# Binder design against a DUF2147 domain-containing protein

The target is a DUF2147 domain-containing protein from Nitrobacteraceae.

Target sequence: MLIAGTTGALAQSKKPDDIVGIWESDNLKIDMFNAGPEYNARLLWGDKVVEADGKTFKLDAHNPDPSLRSRSLKGIVLIKGLTWKDGKYTGGTLYDGRSGQSYNCDAEVAEGELRLRGYVGVSLLGRTVVFRRASAASGSKS

Starting minibinder: MEYEDWDREELRELLEYFRSPEGFEQFKRSLKLIAYAEDDPELLNKSEDEYRRRFDEYEEYVIRRLAQ

Co-folded model of the target and the binder:
Amino acid sequence: MLIAGTTGALAQSKKPDDIVGIWESDNLKIDMFNAGPEYNARLLWGDKVVEADGKTFKLDAHNPDPSLRSRSLKGIVLIKGLTWKDGKYTGGTLYDGRSGQSYNCDAEVAEGELRLRGYVGVSLLGRTVVFRRASAASGSKS
Amino acid sequence: MEYEDWDREELRELLEYFRSPEGFEQFKRSLKLIAYAEDDPELLNKSEDEYRRRFDEYEEYVIRRLAQ
């Protein structure tokens, strides 16, 4: 619940850079970064975008741009254009290399979670994927 | 067949969406997004008529809710 007497504390992002960093779900790992006035994400790993060896990324074979179809999906910028406004990130696009489709994308950061919502036209018919911060890539040991 | 607990403003937004010229095509893309997100190949491979039927069912539901 809301904490009485604390203005603006609604378990939302308090600073624009709160979204920055490496985030993971069971199926996907992304690197969210500051790209100037907006936030983007690059693809680090995903169970549906690697080959049977679990490591080699598939090609971007379904991309609507034929000149991009021979590129690896590794490290592509799959989220672009998220803009911080009133504690939320809106106006982004999400590219899904499995289908070659692009979607609208909004995001929230709260309580150690990143909630990415993908949708087409209206967010009410979208889906949200929940991520948690990954351990630091080179500094943490389990 | 779960319906979200949309309020009246959300229902009006949905009705505008269903009645827009691009509403059906956008709805099909929404279902395909869901199919990939849920790993649901049956939903992904439905016929045009099945997608149209689902679209109509959602629109009818929204209309009923707004009419009370």

Every structure and binding outcome here is a prediction, with no measured affinity behind it.

## The target's 120–126 loop and neighbouring strands

The first mutant is Arg29→Glu + Ser30→Asn, in the binder's second helix. Arg29 hydrogen-bonds to the backbone of the target's Ser102 and rests on its Val120, while Ser30 grazes Val120 and Leu125. The modelled interface deteriorates, so the starting design remains the incumbent. Asn30 gains a hydrogen bond to the Val120 backbone, but Glu29 loses the one to Ser102, and the binder's Tyr17 leaves the target's Gly121. Either change could be responsible.

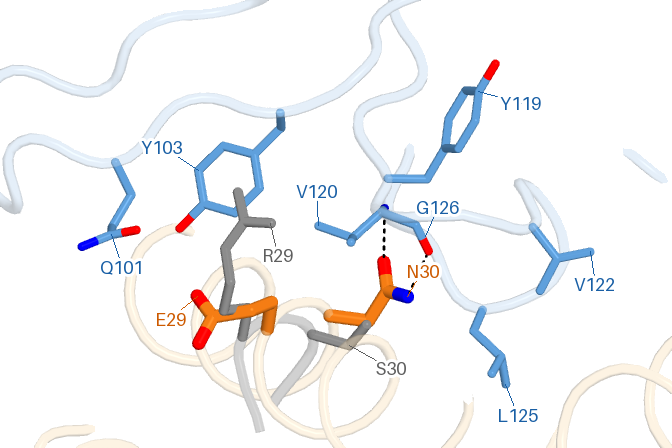
Arg29→Glu + Ser30→Asn near the target's Val120 and Leu125, with old side chains in gray, new ones in orange and target residues in blue. Throughout, dashed lines are the polar contacts of just the one model drawn; the text goes by what most predictions agree on, which may be fewer bonds.

In Tyr17→Thr + Leu33→Gln, the first-helix tyrosine covers the target's Gly121, Val122 and Leu125, and the second-helix leucine meets its Tyr103, Gly118 and Tyr119. The predicted loss is large, and the mutant cannot be placed reliably. Both replacements probably remove useful nonpolar surface.

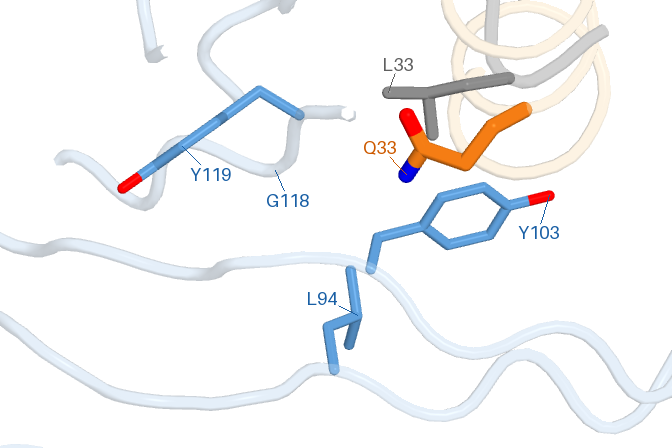
Leu33→Gln beside the target's Tyr103, Gly118 and Tyr119.

Trp6→Met + Phe27→Tyr alters a loop residue lying against the target's Leu125 and a second-helix residue that only brushes it. This is expected to be a much weaker binder, with no dependable pose. Methionine offers less surface than tryptophan, and the added hydroxyl may disturb the binder's own packing.

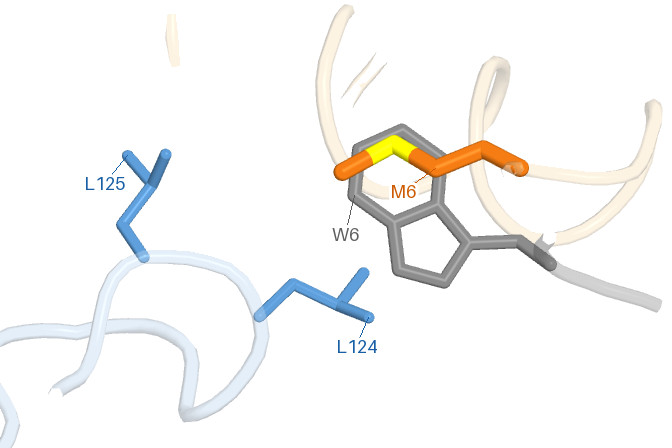
Trp6→Met with the target's Leu124 and Leu125.

Next comes Ile34→His + Glu38→Asp, late in the second helix, where Ile34 touches the target's Arg127 and Glu38 forms a salt bridge with it. The modelled interface improves, and this mutant becomes the incumbent. Asp38 keeps the bridge, while His34 stays against Arg127 and hydrogen-bonds to the backbone of the target's Leu125 and Gly126. Isoleucine's side chain cannot make such bonds, so they are a plausible source of the gain, though Asp38 may contribute.

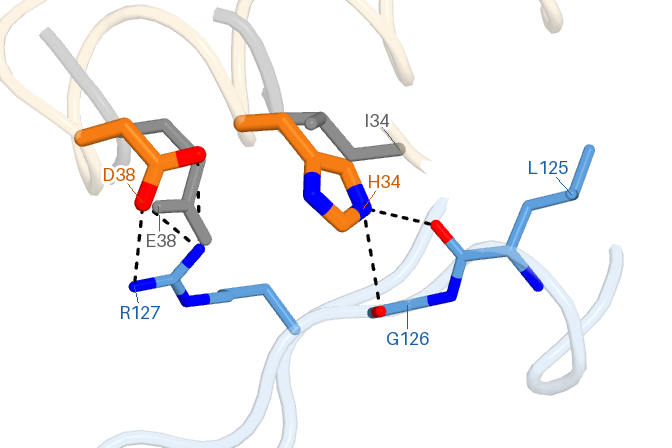
Ile34→His + Glu38→Asp with the target's Leu125, Gly126 and Arg127.

Leu33→Arg + Ala37→Val changes neighbours on the same helix. Both touch the target's Arg127, and Leu33 also reaches its Tyr103 and Gly118. The result is a large predicted loss, with no convincing placement. A positive charge near Arg127 may be repelled, and branched valine may fit poorly where alanine sat.

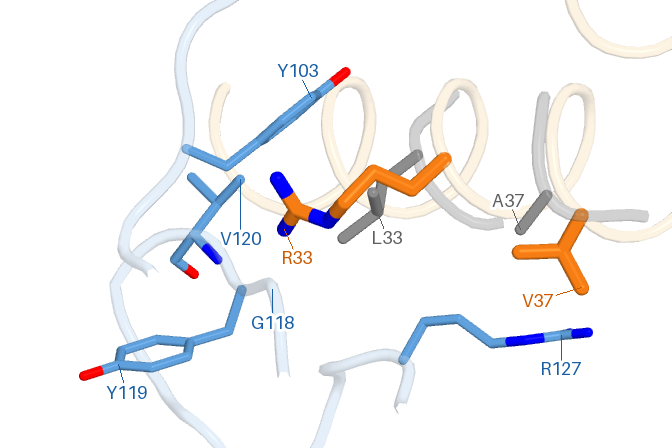
Leu33→Arg + Ala37→Val, laid onto the incumbent's pose, near the target's Tyr103, Gly118 and Arg127.

## Around the target's Arg98, Lys48 and Leu125

The next mutant is Tyr36→Phe + Asp39→Asn. Tyr36 lies against the target's Arg98 and Ser99, hydrogen-bonding to Arg98 through backbone, and Asp39, in the following loop, pairs with the target's Lys48. A weaker binder is expected. Phe36 moves to the target's Leu28, Leu94 and Asp96, and Asn39 hydrogen-bonds to its Asn27 and Asp47. These contacts apparently fail to repay the lost salt bridge and Arg98 bond.

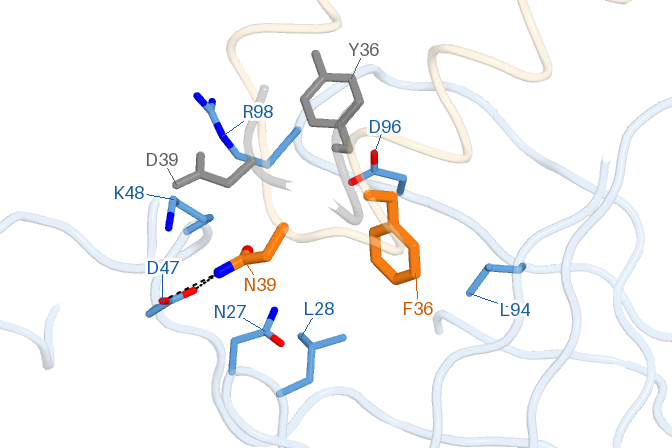
Tyr36→Phe + Asp39→Asn among the target's Asn27, Leu28, Asp47, Lys48, Leu94, Asp96 and Arg98.

With Phe18→Tyr + Ser30→Phe, the changes fall on a first-helix ring touching the target's Leu125 and on the serine grazing its Val120 and Leu125. The modelled interface deteriorates sharply. Tyr18 keeps its contact and Phe30 meets Leu125 and Gly126, but the binder's Met1 and Trp6 lose Leu125. The new bulk may crowd the target's loop.

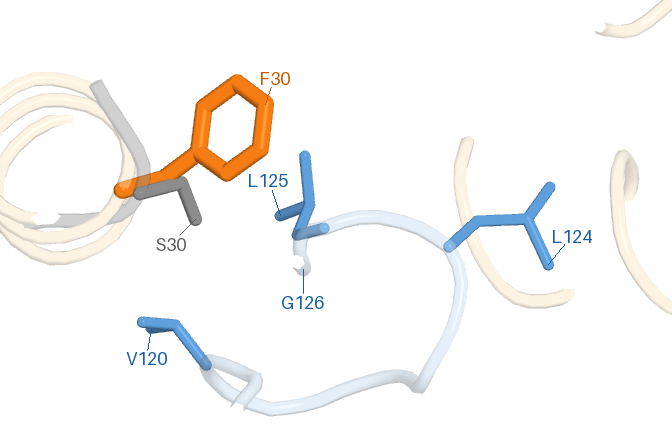
Ser30→Phe with the target's Val120, Leu124, Leu125 and Gly126.

In Tyr17→Phe + Tyr36→Arg, Tyr17 covers the target's Gly121, Val122 and Leu125 and, in this incumbent, hydrogen-bonds to the Val120 backbone. Tyr36 sits at the target's Arg98 and Ser99. The pair brings a predicted gain and is carried forward. Phe17 keeps the ring contacts without the hydrogen bond, Arg36 preserves the contacts of Tyr36, and the binder's Asp39 gains a salt bridge to Arg98. That bridge may help, and the hydroxyl at 17 appears dispensable.

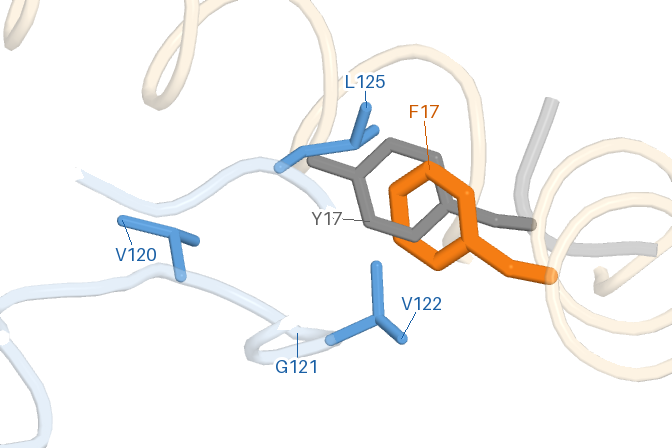
Tyr17→Phe with the target's Val120, Gly121, Val122 and Leu125.

## The first helix and its second-helix neighbours

Glu13→Phe + Arg36→Leu replaces a first-helix glutamate lying on the target's Val122 and Leu124, along with the arginine at its Arg98 and Ser99. The predicted loss is large. Phe13 touches the same residues as before, but Leu36 retains only Ser99, and the binder's Phe17 slips off Gly121. Losing the hold on Arg98 is a likely contributor.

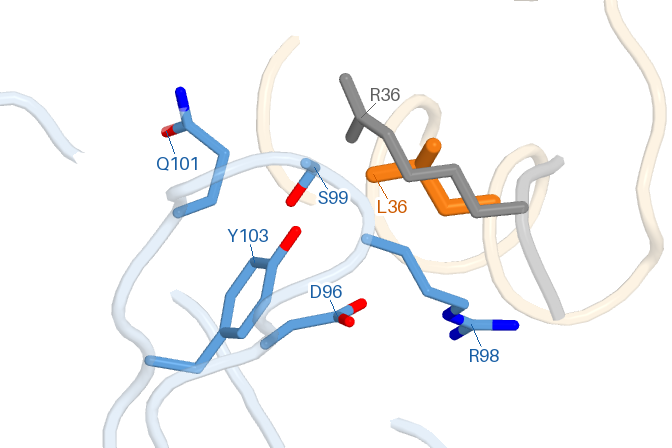
Arg36→Leu near the target's Arg98, Ser99 and Tyr103.

Glu13→Asp + Arg29→Glu shortens the side chain on the target's Val122 and Leu124 and reverses the charge of the one bonded to its Ser102 backbone. The modelled interface is about as good as before, and the incumbent stays. Asp13 just brushes Leu124, Glu29 keeps only Val120, and the binder's Arg36 gains a hydrogen bond to the target's Tyr103. The Ser102 bond thus seems unnecessary here, although the new bond may compensate.

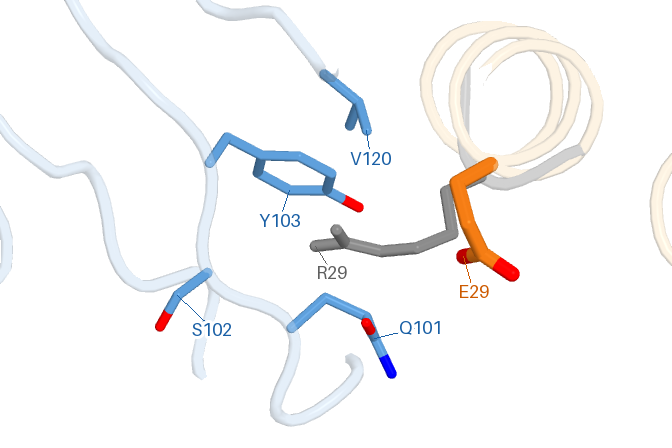
Arg29→Glu with the target's Gln101, Ser102, Tyr103 and Val120.

In Phe27→Leu + Leu33→Ile, Phe27 has only a glancing contact with the target's Leu125, while Leu33 rests on its Tyr103. A much weaker binder is expected, and no reliable pose emerges. Both replacements are hydrophobic, so shape may matter, either inside the binder or against Tyr103.

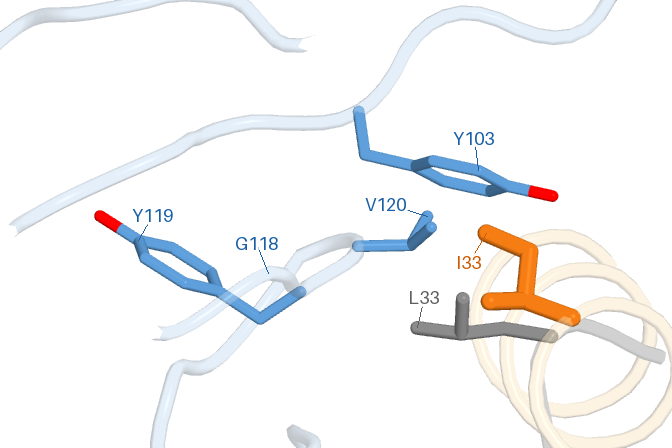
Leu33→Ile, laid onto the incumbent's pose, with the target's Tyr103, Gly118, Tyr119 and Val120.

Phe18→Met + Arg36→Leu swaps a ring that now only skims the target's Leu125, and the arginine beside its Arg98 and Ser99. The modelled interface deteriorates badly, leaving the binder's position uncertain. Leucine may again suit this polar patch poorly, and Phe18 may support the binder's fold.

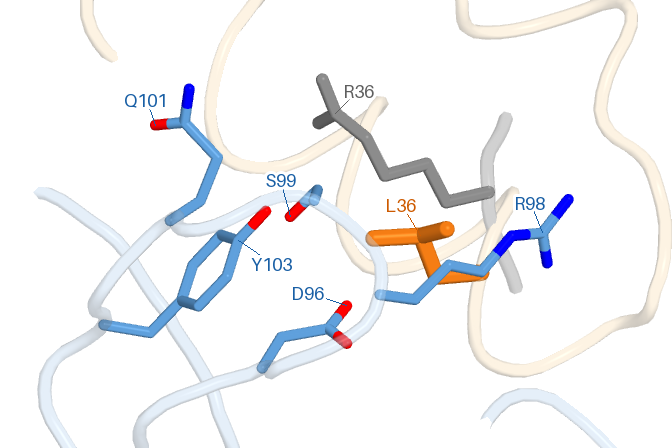
Arg36→Leu beside the target's Asp96, Arg98 and Ser99.

Glu10→Thr + Glu13→Tyr changes first-helix glutamates that both touch the target's Leu124, with Glu13 also on its Val122. A large predicted loss follows, without a trustworthy pose. The contacts give no clear explanation, though threonine is less favorable in a helix than glutamate.

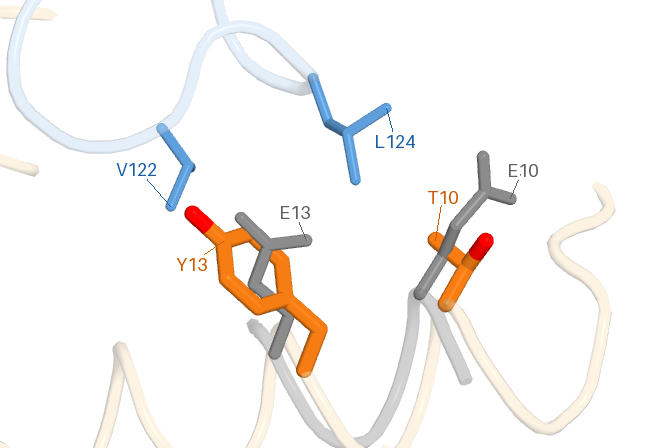
Glu10→Thr + Glu13→Tyr with the target's Val122 and Leu124.

Phe17→Ile + Arg36→Leu removes the ring over the target's Gly121, Val122 and Leu125 and the arginine at its Arg98 and Ser99. This mutant is expected to bind much more weakly. The pose shifts, Ile17 misses Leu125, and Leu36 touches the target's Asp96 in place of Arg98 and Ser99. Leu36 has accompanied a large loss with each partner change, which makes it suspect without isolating it.

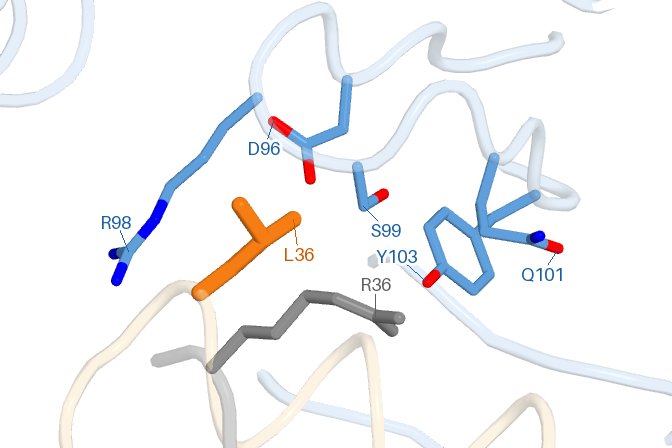
Arg36→Leu with the target's Asp96, Arg98, Ser99, Gln101 and Tyr103.

## The binder's helices around the target's Leu125

Pro41→Glu + Tyr58→Trp changes residues in the third and fourth helices, neither in steady contact with the target. The modelled interface improves, making this the new incumbent. Glu41 still has no consistent contact, but Trp58 reaches the target's Leu125, and the binder's Arg29 regains a hydrogen bond to the target's Gln101. The larger ring probably helps bury Leu125, though removing proline could also steady the third helix.

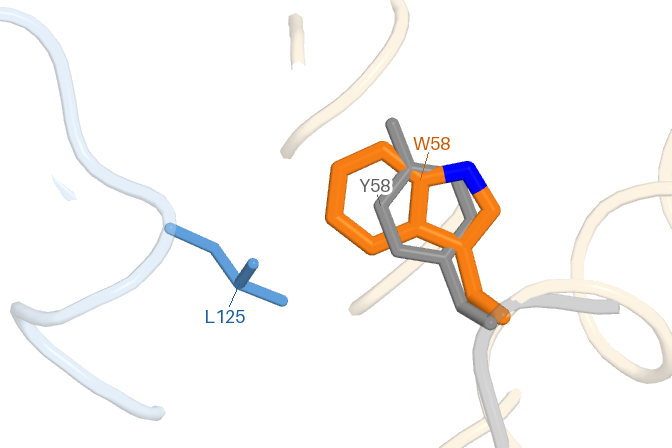
Tyr58→Trp with the target's Leu125.

In Phe18→Leu + His34→Asp, Phe18 skims the target's Leu125, while His34 bonds to the backbone of its Leu125 and Gly126 and touches Arg127. The outcome is a large predicted loss. Leu18 has no steady contact, and Asp34 forms a salt bridge with Arg127 but gives up the backbone bonds. Aspartate cannot normally donate hydrogen bonds as histidine can, which may matter more than charge pairing here.

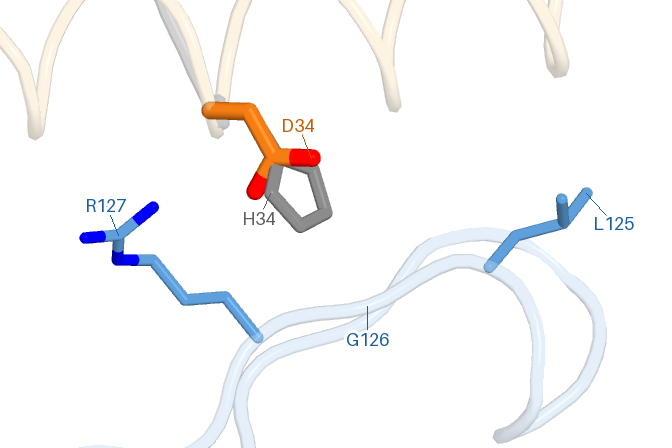
His34→Asp with the target's Leu125, Gly126 and Arg127.

Leu14→Ala + Gln26→Ile alters a first-helix leucine against the target's Leu124 and Leu125 and a second-helix glutamine on its Val120. The modelled interface deteriorates markedly. Ile26 keeps Val120, but Ala14 only grazes Leu124, and the binder's Glu13 loses Val122 and Leu124. Trimming the leucine probably leaves a gap beside the hydrophobic loop.

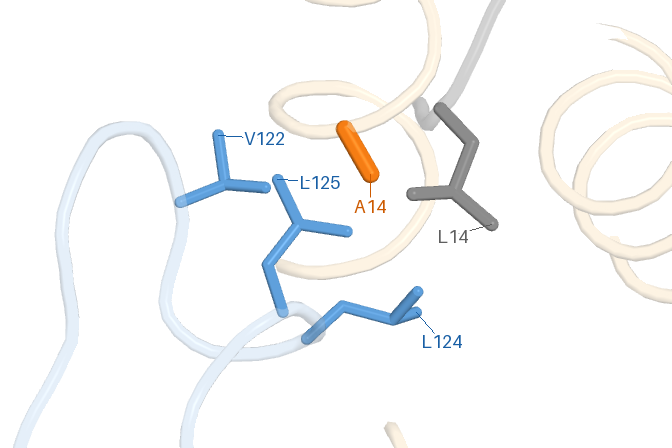
Leu14→Ala with the target's Val122, Leu124 and Leu125.

For Phe18→Met + Ala37→Gln, the old residues brush the target's Leu125 and touch its Arg127, respectively. A far weaker binder is expected, with no credible placement. Glutamine may be too large for the space by Arg127, or losing Phe18 may loosen the binder's core.

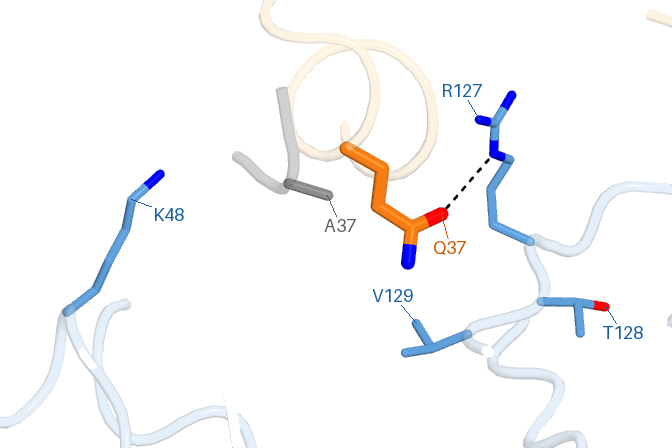
Ala37→Gln near the target's Lys48, Arg127, Thr128 and Val129.

Ser30→Phe + Asp39→Ser replaces the small residue beside the target's Val120 and Leu125 and the acid paired with its Lys48. The predicted loss is large. Phe30 meets Val120, Leu125 and Gly126, but the pose shifts and the binder's Met1, Trp6 and His34 lose their interactions with Leu125. Ser39 has no lasting contact. Crowding and the missing salt bridge may both contribute.

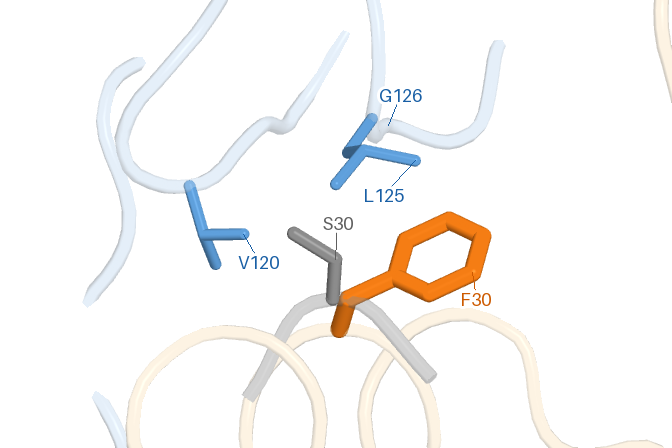
Ser30→Phe with the target's Val120, Leu125 and Gly126.

## What the predictions favor

The best design carries Tyr17→Phe + Ile34→His + Tyr36→Arg + Glu38→Asp + Pro41→Glu + Tyr58→Trp. It is expected to be a much stronger binder than the start, and its interface is modelled with confidence.

Final sequence: MEYEDWDREELRELLEFFRSPEGFEQFKRSLKLHARADDDEELLNKSEDEYRRRFDEWEEYVIRRLAQ

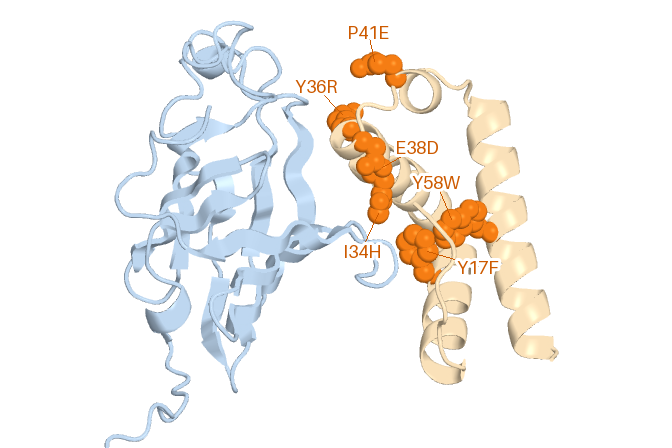
The whole final complex, with the target in pale blue, the binder in pale orange and side chains that differ from the start as orange spheres.

Because changes came in pairs, preferences at single positions are inferences. The predictions favor nonpolar cover for the target's Val122, Leu124 and especially Leu125, supplied by the binder's Met1, Trp6, Leu14, Phe17 and Trp58, with Glu10 and Glu13 alongside. On the second helix they favor leucine at 33 against the target's Tyr103, histidine at 34 to bond with the loop backbone, and arginine at 36 beside the target's Ser99 and Tyr103. Aspartates at binder positions 38 and 39 complement the target's Arg127 and Lys48.

Binder position 29 seems more tolerant, as does shortening Glu13. The predictions argue against an aromatic at 13 or 30, enlarging Ala37, shrinking Leu14, leucine at 36, aspartate at 34 and a neutral residue at 39. They also favor keeping Leu33, Phe18 and Phe27: the phenylalanines make little contact with the target, yet every mutant that replaces any of these residues shows a large predicted loss.